# Exploring a helical minibinder for a peptidyl-prolyl isomerase

The surface covered by this binder belongs to a peptidyl-prolyl cis-trans isomerase from a Planctomycetaceae bacterium. It combines a pocket lined with aromatic side chains, the strands around it, and an adjoining loop bearing phenylalanines and acidic residues. All structures and outcomes described here are a model's predictions, plausible but not verified by experiment.

Target sequence: MDADAPKEFSTTASGLQYRILRKSDQIKPTAAGIVVVHYRGRLSDGTVFVNSYEGGKPQQVALGKTIQGWQEGLQLIGRGGLIDLKIPPELAYGEAGFVDFSIPPNAVLRYRIELIDVR

Starting binder, 78 residues: MEEIKKEIEEFLEYIKENPAKSKQEQEFDMQWFGNIISNLAKKGKKTKSEEYYLLFKEFKKIVIEYLKKIRKKRKKRR

In silico complex, binder last:
Amino acid sequence: MDADAPKEFSTTASGLQYRILRKSDQIKPTAAGIVVVHYRGRLSDGTVFVNSYEGGKPQQVALGKTIQGWQEGLQLIGRGGLIDLKIPPELAYGEAGFVDFSIPPNAVLRYRIELIDVR
Amino acid sequence: MEEIKKEIEEFLEYIKENPAKSKQEQEFDMQWFGNIISNLAKKGKKTKSEEYYLLFKEFKKIVIEYLKKIRKKRKKRR
């Protein structure tokens, strides 16, 4: 995390809230690209619903196959960057949520994502 | 319409052939599902096409039934 990382979230036109915790001048992903990430996801009550650091392995995913908040958010940083996201339900799982995955209706999701690689 | 139908077929084939082995893999499967559902809902609203709406309902039903099957399997193992 950069020593001068912002303490407050910025909001994009879509409503995505973000803080860039570690800047990078390296290549940024595109929506058609593949990213390799470490990340942690939290519900608004602080519950961690997923944490790739516990498995010790970065995770690879096609960016275009992620929720909209991820697609927009990861394009804000370059390879090696670290970003905090507050994703409103409209950019995630919406009013329906996903009870089987423990995501309640209208959930705002908190992610901290480390962009390990862009492929 | 053909692009999203092809993506639905690809997703359904993928989850059948590649059962999630971790919470991270499962969460990415759900992110992919959520993205497809969101796109179907947007296209259905924009076009007012009954075809998009019916595809949305059918796809959601198939995935929900699959997830229930996987959850039952996990509970039996405990």

At the start, the binder's second helix lies across the pocket, while its third reaches the loop near the target's Phe98 and Asp100. Each mutant is compared with the parent, meaning the best design so far. All replacements are in the binder.

## E27A/M30A

In the binder's second helix, Glu27 hydrogen-bonds to the target's Tyr39 and Tyr111, and Met30 rests against its Tyr93, Phe98 and Phe101. What happens when both become alanine?

Predicted binding is essentially unchanged, and the parent stays. Ala27 cannot make those hydrogen bonds but touches the target's Tyr39 and Phe101, while Ala30 keeps methionine's aromatic neighbours. Small side chains seem able to maintain enough of the fit here.

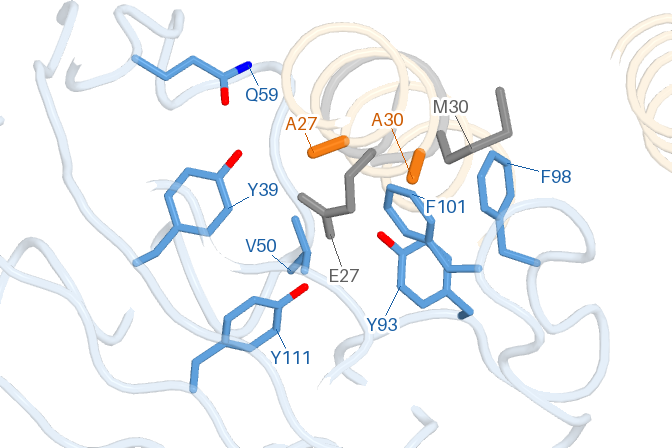
E27A/M30A near the target's Tyr39, Tyr93, Phe98 and Phe101, with old side chains in gray, new ones in orange and target residues in blue. These views use one predicted model apiece and draw its polar contacts as dashes; the text follows the consensus of the predictions, so the two can differ.

## Q24H/F28Q/Q31I

Along the same helix, Gln24 meets the target's Val50, Ser52 and Gln59, and Phe28 its Tyr39, Gln59, Val61 and Trp70. The binder's Gln31 reaches the target's Trp70 and hydrogen-bonds to its Ile67 backbone. How do histidine, glutamine and isoleucine fare in their places?

The mutant is far less likely to bind, by the model, which cannot place it reliably on the target. Isoleucine cannot supply Gln31's side-chain hydrogen bond, a plausible cause, though the three replacements cannot be separated.

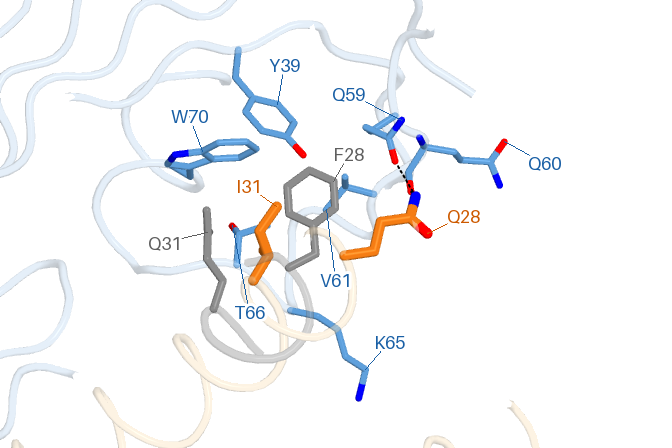
Q31I and F28Q with the target's Tyr39, Val61, Thr66 and Trp70.

## Q24F/E27A/F28Y/R71K

The binder's Gln24, Glu27 and Phe28 face the target's strands, while Arg71, in the third helix, forms a salt bridge with the target's Asp100. What follows from changing all four?

This mutant comes out behind in the prediction. Phe24 lies against the target's Ser52 and Gly55, Ala27 makes only glancing contact, and Tyr28 retains just the target's Val61. Lys71 hardly reaches Asp100 despite keeping the positive charge. The loosening of several contacts together may explain the decline.

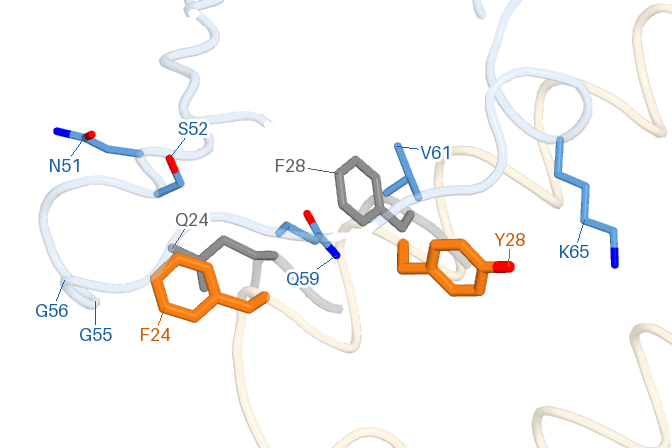
Q24F and F28Y beside the target's Ser52, Gly55, Gln59 and Val61.

## Q24M

The binder's Gln24 touches the target's Val50, Ser52 and Gln59 and hydrogen-bonds to its Asn51 backbone. What does methionine do here?

Predicted affinity is about the same, so the parent is retained. Met24 gives up the hydrogen bond but keeps the other contacts, suggesting that a flexible chain of similar size is enough.

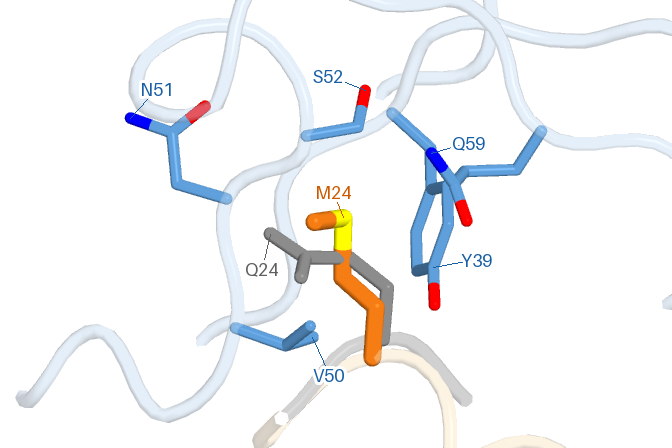
Q24M among the target's Val50, Asn51, Ser52 and Gln59.

## Q26L/L67I

The binder's Gln26, in the second helix, touches the target's Phe101, and Leu67, in the third, touches its Phe98. How do leucine and isoleucine compare?

Predicted binding is improved, and this mutant becomes the parent. Both positions keep their partners, and the binder's Ile64 now meets the target's Asp100. Nonpolar leucine may suit a phenyl ring better than glutamine does, but neither replacement is tested alone.

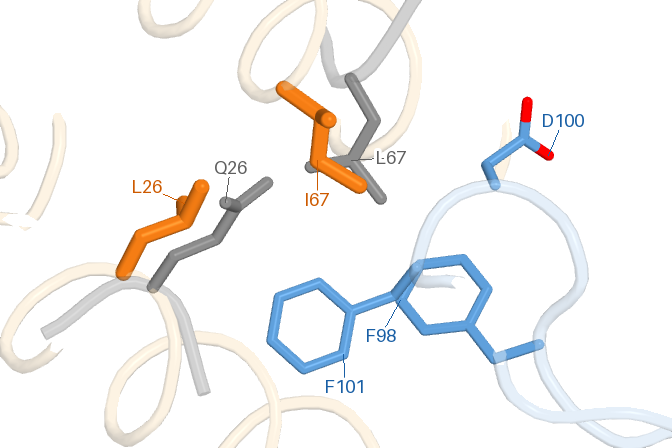
L67I and Q26L by the target's Phe98, Asp100 and Phe101.

## F28S

The binder's Phe28 lies against the target's Tyr39, Gln59, Val61 and Trp70. What is the effect of serine at this position?

The mutant comes out ahead in the prediction, and F28S is carried forward. Ser28 only grazes the target, yet the binder's Gln31 gains a hydrogen bond to the target's Tyr111, and its Lys60 and Val63 reach the target's Phe98. Removing the ring may let the helices settle differently, so a residue with many contacts is not necessarily the best choice.

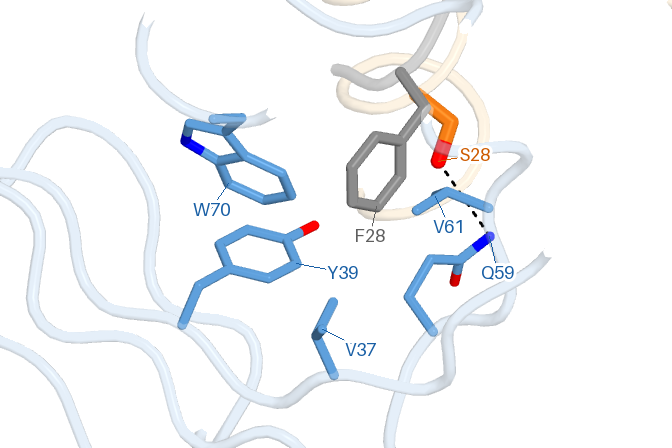
F28S facing the target's Tyr39, Gln59, Val61 and Trp70.

## E9K/S38Q/A41Y/I67L

The binder's Glu9, in the first helix, and Ala41, in the second, have no lasting target contact. Its Ser38 skims the target's Glu90 and Ala92, and its Ile67 touches the target's Phe98. How does this set of replacements fare?

Predicted affinity is higher, and all four pass into the new parent. Gln38 hydrogen-bonds to the target's Glu90 backbone and Tyr41 to its Glu95. The restored Leu67 meets the target's Phe98, Asp100 and Phe101, while Lys9 stays clear. Longer side chains probably extend the hold on the loop, though the credit belongs to the group.

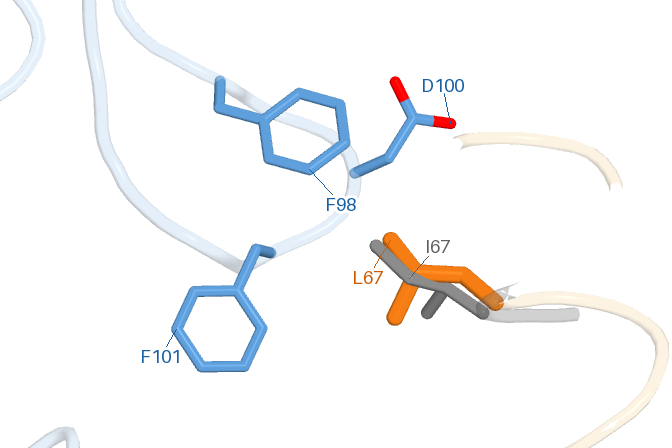
I67L next to the target's Phe98, Asp100 and Phe101.

## K60Y

Lys60, in the binder's third helix, leans on the target's Phe98. What happens with tyrosine instead?

Predicted binding is sharply reduced. Tyr60 hydrogen-bonds to the backbone of the target's Ala96 and Gly97, but the binder's Gln31 loses its bond to the target's Tyr111, and its Tyr41 the bond to Glu95. In these surroundings, fitting the ring may displace other parts of the interface.

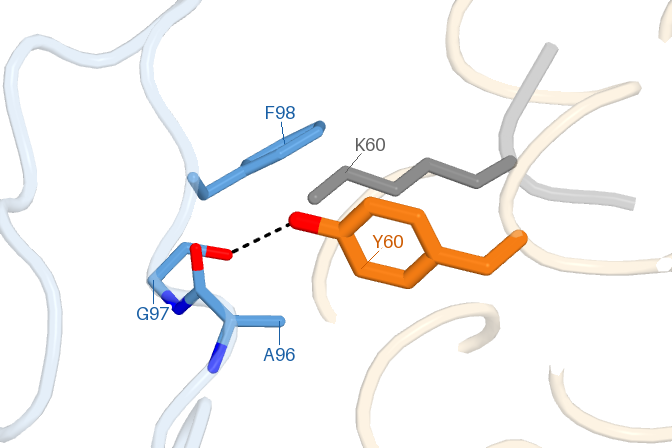
K60Y along the target's Ala96, Gly97 and Phe98.

## Q24Y/K60Y

The binder's Gln24 now touches the target's Ser52 and Gln59, and its Lys60 the target's Phe98. What do tyrosines at both positions bring?

The mutant falls far behind in the prediction. Tyr24 hydrogen-bonds to the backbone of the target's Asn51 and Gly55, and Tyr60 rests on its Phe98. However, the binder's Gln31 and Gln38 lose their bonds to the target's Tyr111 and Glu90. Since K60Y alone does poorly, the share due to Tyr24 is unclear.

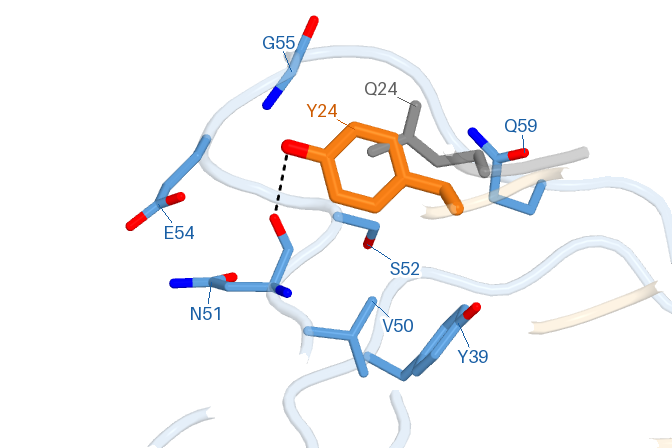
Q24Y with the target's Val50, Asn51, Ser52, Gly55 and Gln59.

## Q24Y/M30V/I64T

The binder's Gln24 lies by the target's Ser52 and Gln59, its Met30 by Phe98 and Phe101, and its third-helix Ile64 by Phe98 and Asp100. How do tyrosine, valine and threonine perform?

Predicted affinity is much lower. Val30 keeps the aromatic contacts, and Thr64 hydrogen-bonds to the target's Asp100. Tyr24 moves to the target's Glu54 and Gly55, while the binder's Lys23 loses a salt bridge with Glu54. The ring may disturb this end of the helix, and branched valine is also less suited to a helix than methionine.

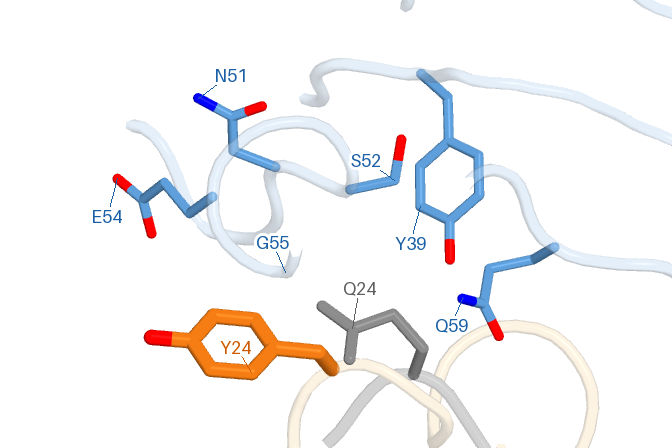
Q24Y near the target's Ser52, Glu54, Gly55 and Gln59.

## Q38A/K42A/L67Q/R71E

The binder's Gln38 and Lys42 hydrogen-bond to the target's Glu90 backbone. Its Leu67 meets the target's Phe98, Asp100 and Phe101, and its Arg71 bonds to the Asp100 backbone. What results from replacing them together?

By the model, binding becomes far less likely. The alanines let go of the target's Glu90, Gln67 bonds to the Asp100 backbone but leaves both phenylalanines, and Glu71 scarcely reaches Asp100. Lost nonpolar contact and a more negative surface facing an acidic loop could both contribute.

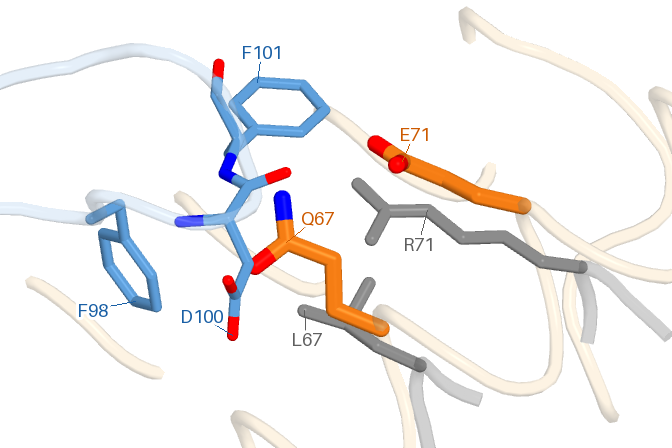
L67Q and R71E opposite the target's Phe98, Asp100 and Phe101.

## K60Y/I64T/R77N

The binder's Lys60 and Ile64, a helical turn apart, both touch the target's Phe98, with Ile64 also meeting Asp100. Arg77, in the binder's tail, has no stable contact. How does this combination compare?

It comes out ahead in the prediction and takes over as parent. Tyr60 lies against the target's Gly97 and Phe98 and hydrogen-bonds to the Gly97 backbone. Thr64 makes only light contact, and Asn77 stays clear. The binder's Gln38 adds a bond to the target's Gly94 backbone. Given the poor result for K60Y alone, the smaller Thr64 may make room for the ring, though a role for R77N cannot be excluded.

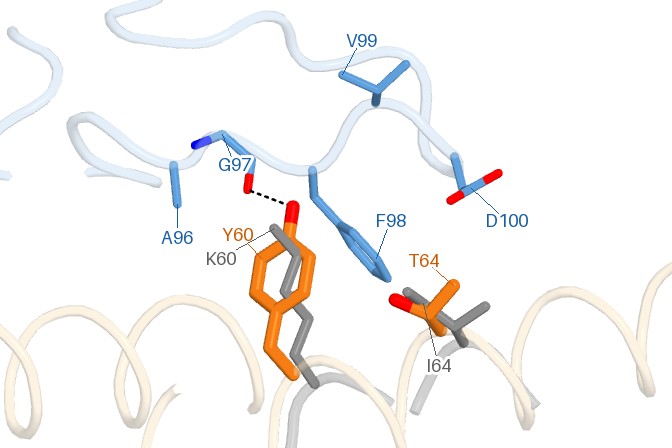
K60Y and I64T beside the target's Gly97, Phe98 and Asp100.

## F33V/Q38E

In the binder's second helix, Phe33 touches the target's Phe98, and Gln38 hydrogen-bonds to the backbone of its Glu90 and Gly94. What do valine and glutamate change?

Predicted binding is reduced. Val33 still meets Phe98, but Glu38 turns toward the target's Gln68 and Leu91, and the binder's Lys42 also loses the target's Glu90. Glutamate lacks glutamine's hydrogen-bond donor and may be repelled by the acidic loop, although the smaller valine could matter too.

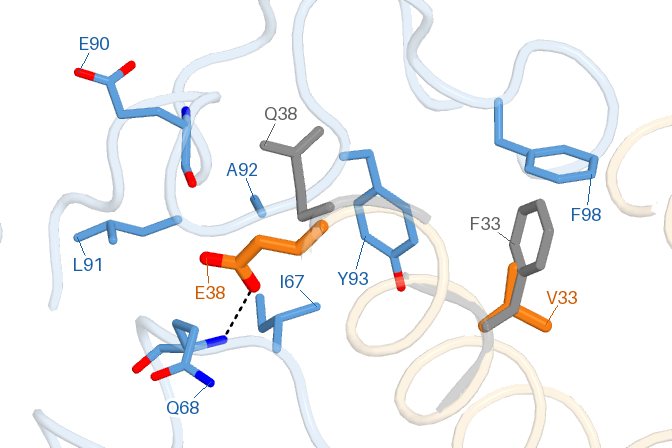
Q38E and F33V with the target's Gln68, Glu90, Leu91 and Phe98.

## F56Y

Phe56, in the binder's third helix, rests on the target's Ala96. What does adding a hydroxyl do?

Predicted affinity is far lower. Tyr56 only brushes Ala96, and the binder's Gln31 and Asn35 lose their bonds to the target's Tyr111 and Gln68. The hydroxyl may fit poorly and shift the binder, but the local contacts hardly explain so large a drop.

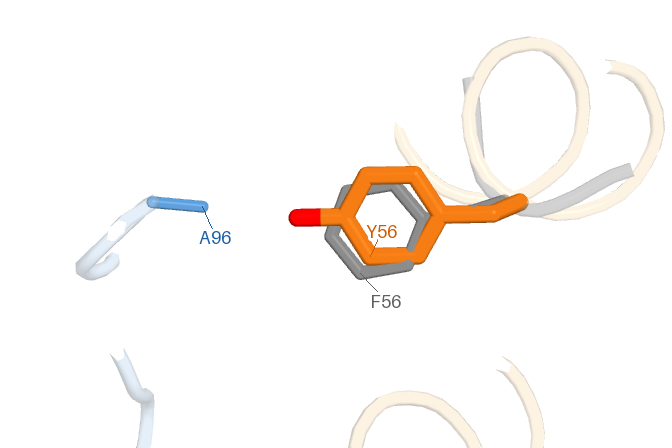
F56Y beside the target's Ala96.

## Q24Y/M30V/Y53K

The binder's Gln24 touches the target's Gln59, and its Met30 the target's Phe98 and Phe101. Tyr53, in the third helix, makes no persistent target contact. How does the design respond to these three replacements?

The prediction puts it far behind the parent. Tyr24 again lies by the target's Glu54 and Gly55, and the binder's Lys23 again loses its salt bridge. Val30 meets the target's Tyr93 and Phe98 but not Phe101, and Lys53 stays clear. The recurring pattern points toward the Q24Y/M30V pair without separating its members.

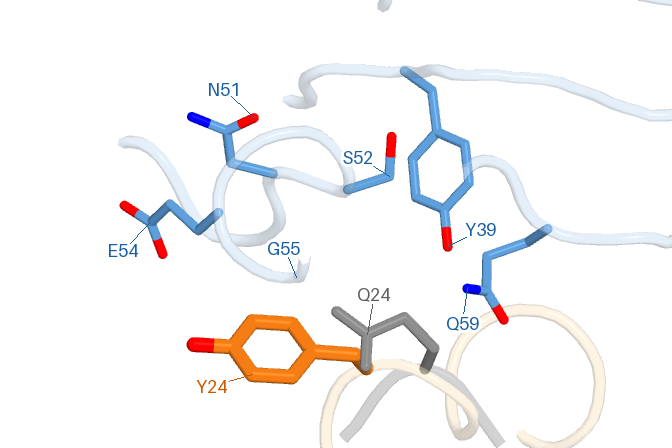
Q24Y by the target's Glu54, Gly55 and Gln59.

## Q24Y/I70Q/K75E

The binder's Gln24 touches the target's Gln59, whereas Ile70 and Lys75, late in the third helix, have no lasting target contacts. What is the outcome with tyrosine, glutamine and glutamate?

Predicted binding is greatly reduced. Gln70 and Glu75 remain off the interface. Tyr24 bonds to the backbone of the target's Asn51 and Gly55, but the binder's Met30 loses the target's Phe101, and its Gln31 loses Tyr111. Every mutant containing Tyr24 does poorly, which suggests that the ring is costly, although it is never tested alone.

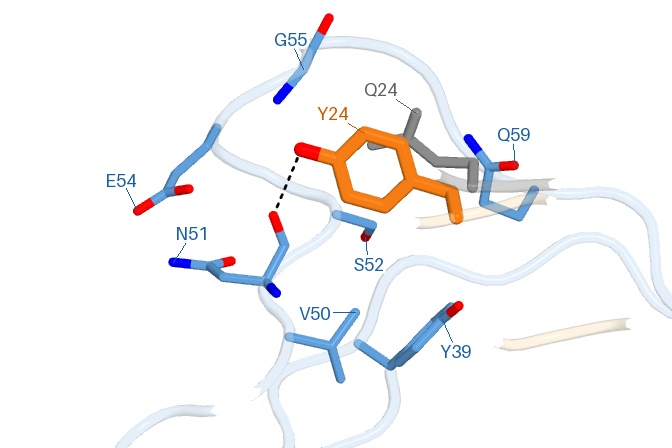
Q24Y among the target's Val50, Asn51, Ser52, Gly55 and Gln59.

## The best design and what the target wants

The best design overall is the K60Y/I64T/R77N mutant, which differs from the start by E9K/Q26L/F28S/S38Q/A41Y/K60Y/I64T/R77N. Its predicted binding is far better than the start's, and its interface is modelled with confidence.

Final sequence: MEEIKKEIKEFLEYIKENPAKSKQELESDMQWFGNIIQNLYKKGKKTKSEEYYLLFKEFYKIVTEYLKKIRKKRKKNR

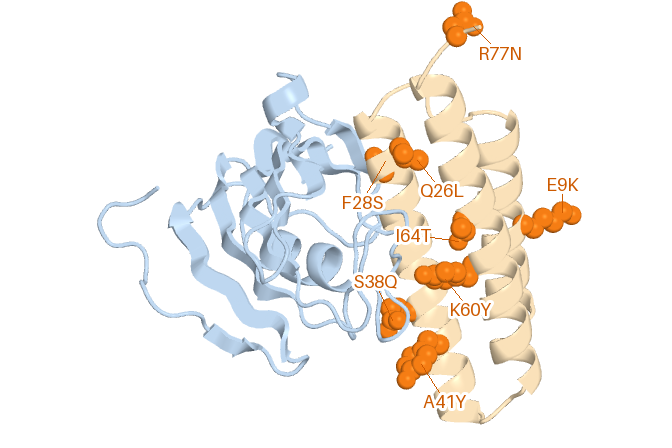
The final complex, with the target in pale blue, the binder in pale orange and side chains that differ from the start as orange spheres.

At the pocket, the predictions favor a small side chain at binder position 28 alongside Gln31, which hydrogen-bonds to the target's Ile67 backbone and Tyr111. The binder's Trp32 and Asn35 hold the target's Lys65, Thr66 and Gln68, though neither was varied. Position 24 accepts flexible glutamine or methionine, and positions 27 and 30 tolerated alanine in the starting design.

Along the loop, the predictions favor hydrogen-bond donors at binder positions 38, 41, 42 and 71, facing the target's Glu90, Gly94, Glu95 and Asp100. Nonpolar side chains suit the rest, with the binder's Met30, Phe33, Val63 and Leu67 around the target's Phe98, and its Phe56 on Ala96. Tyrosine at binder position 60 is favored only in the company of Thr64 and Asn77.

The predictions argue against tyrosine at binder position 56 and, less firmly because other replacements came with them, against aromatic rings at 24, isoleucine at 31 and glutamate at 38 or 71. Above all, they disfavor new contacts that come at the expense of the hydrogen bonds holding the second helix in place.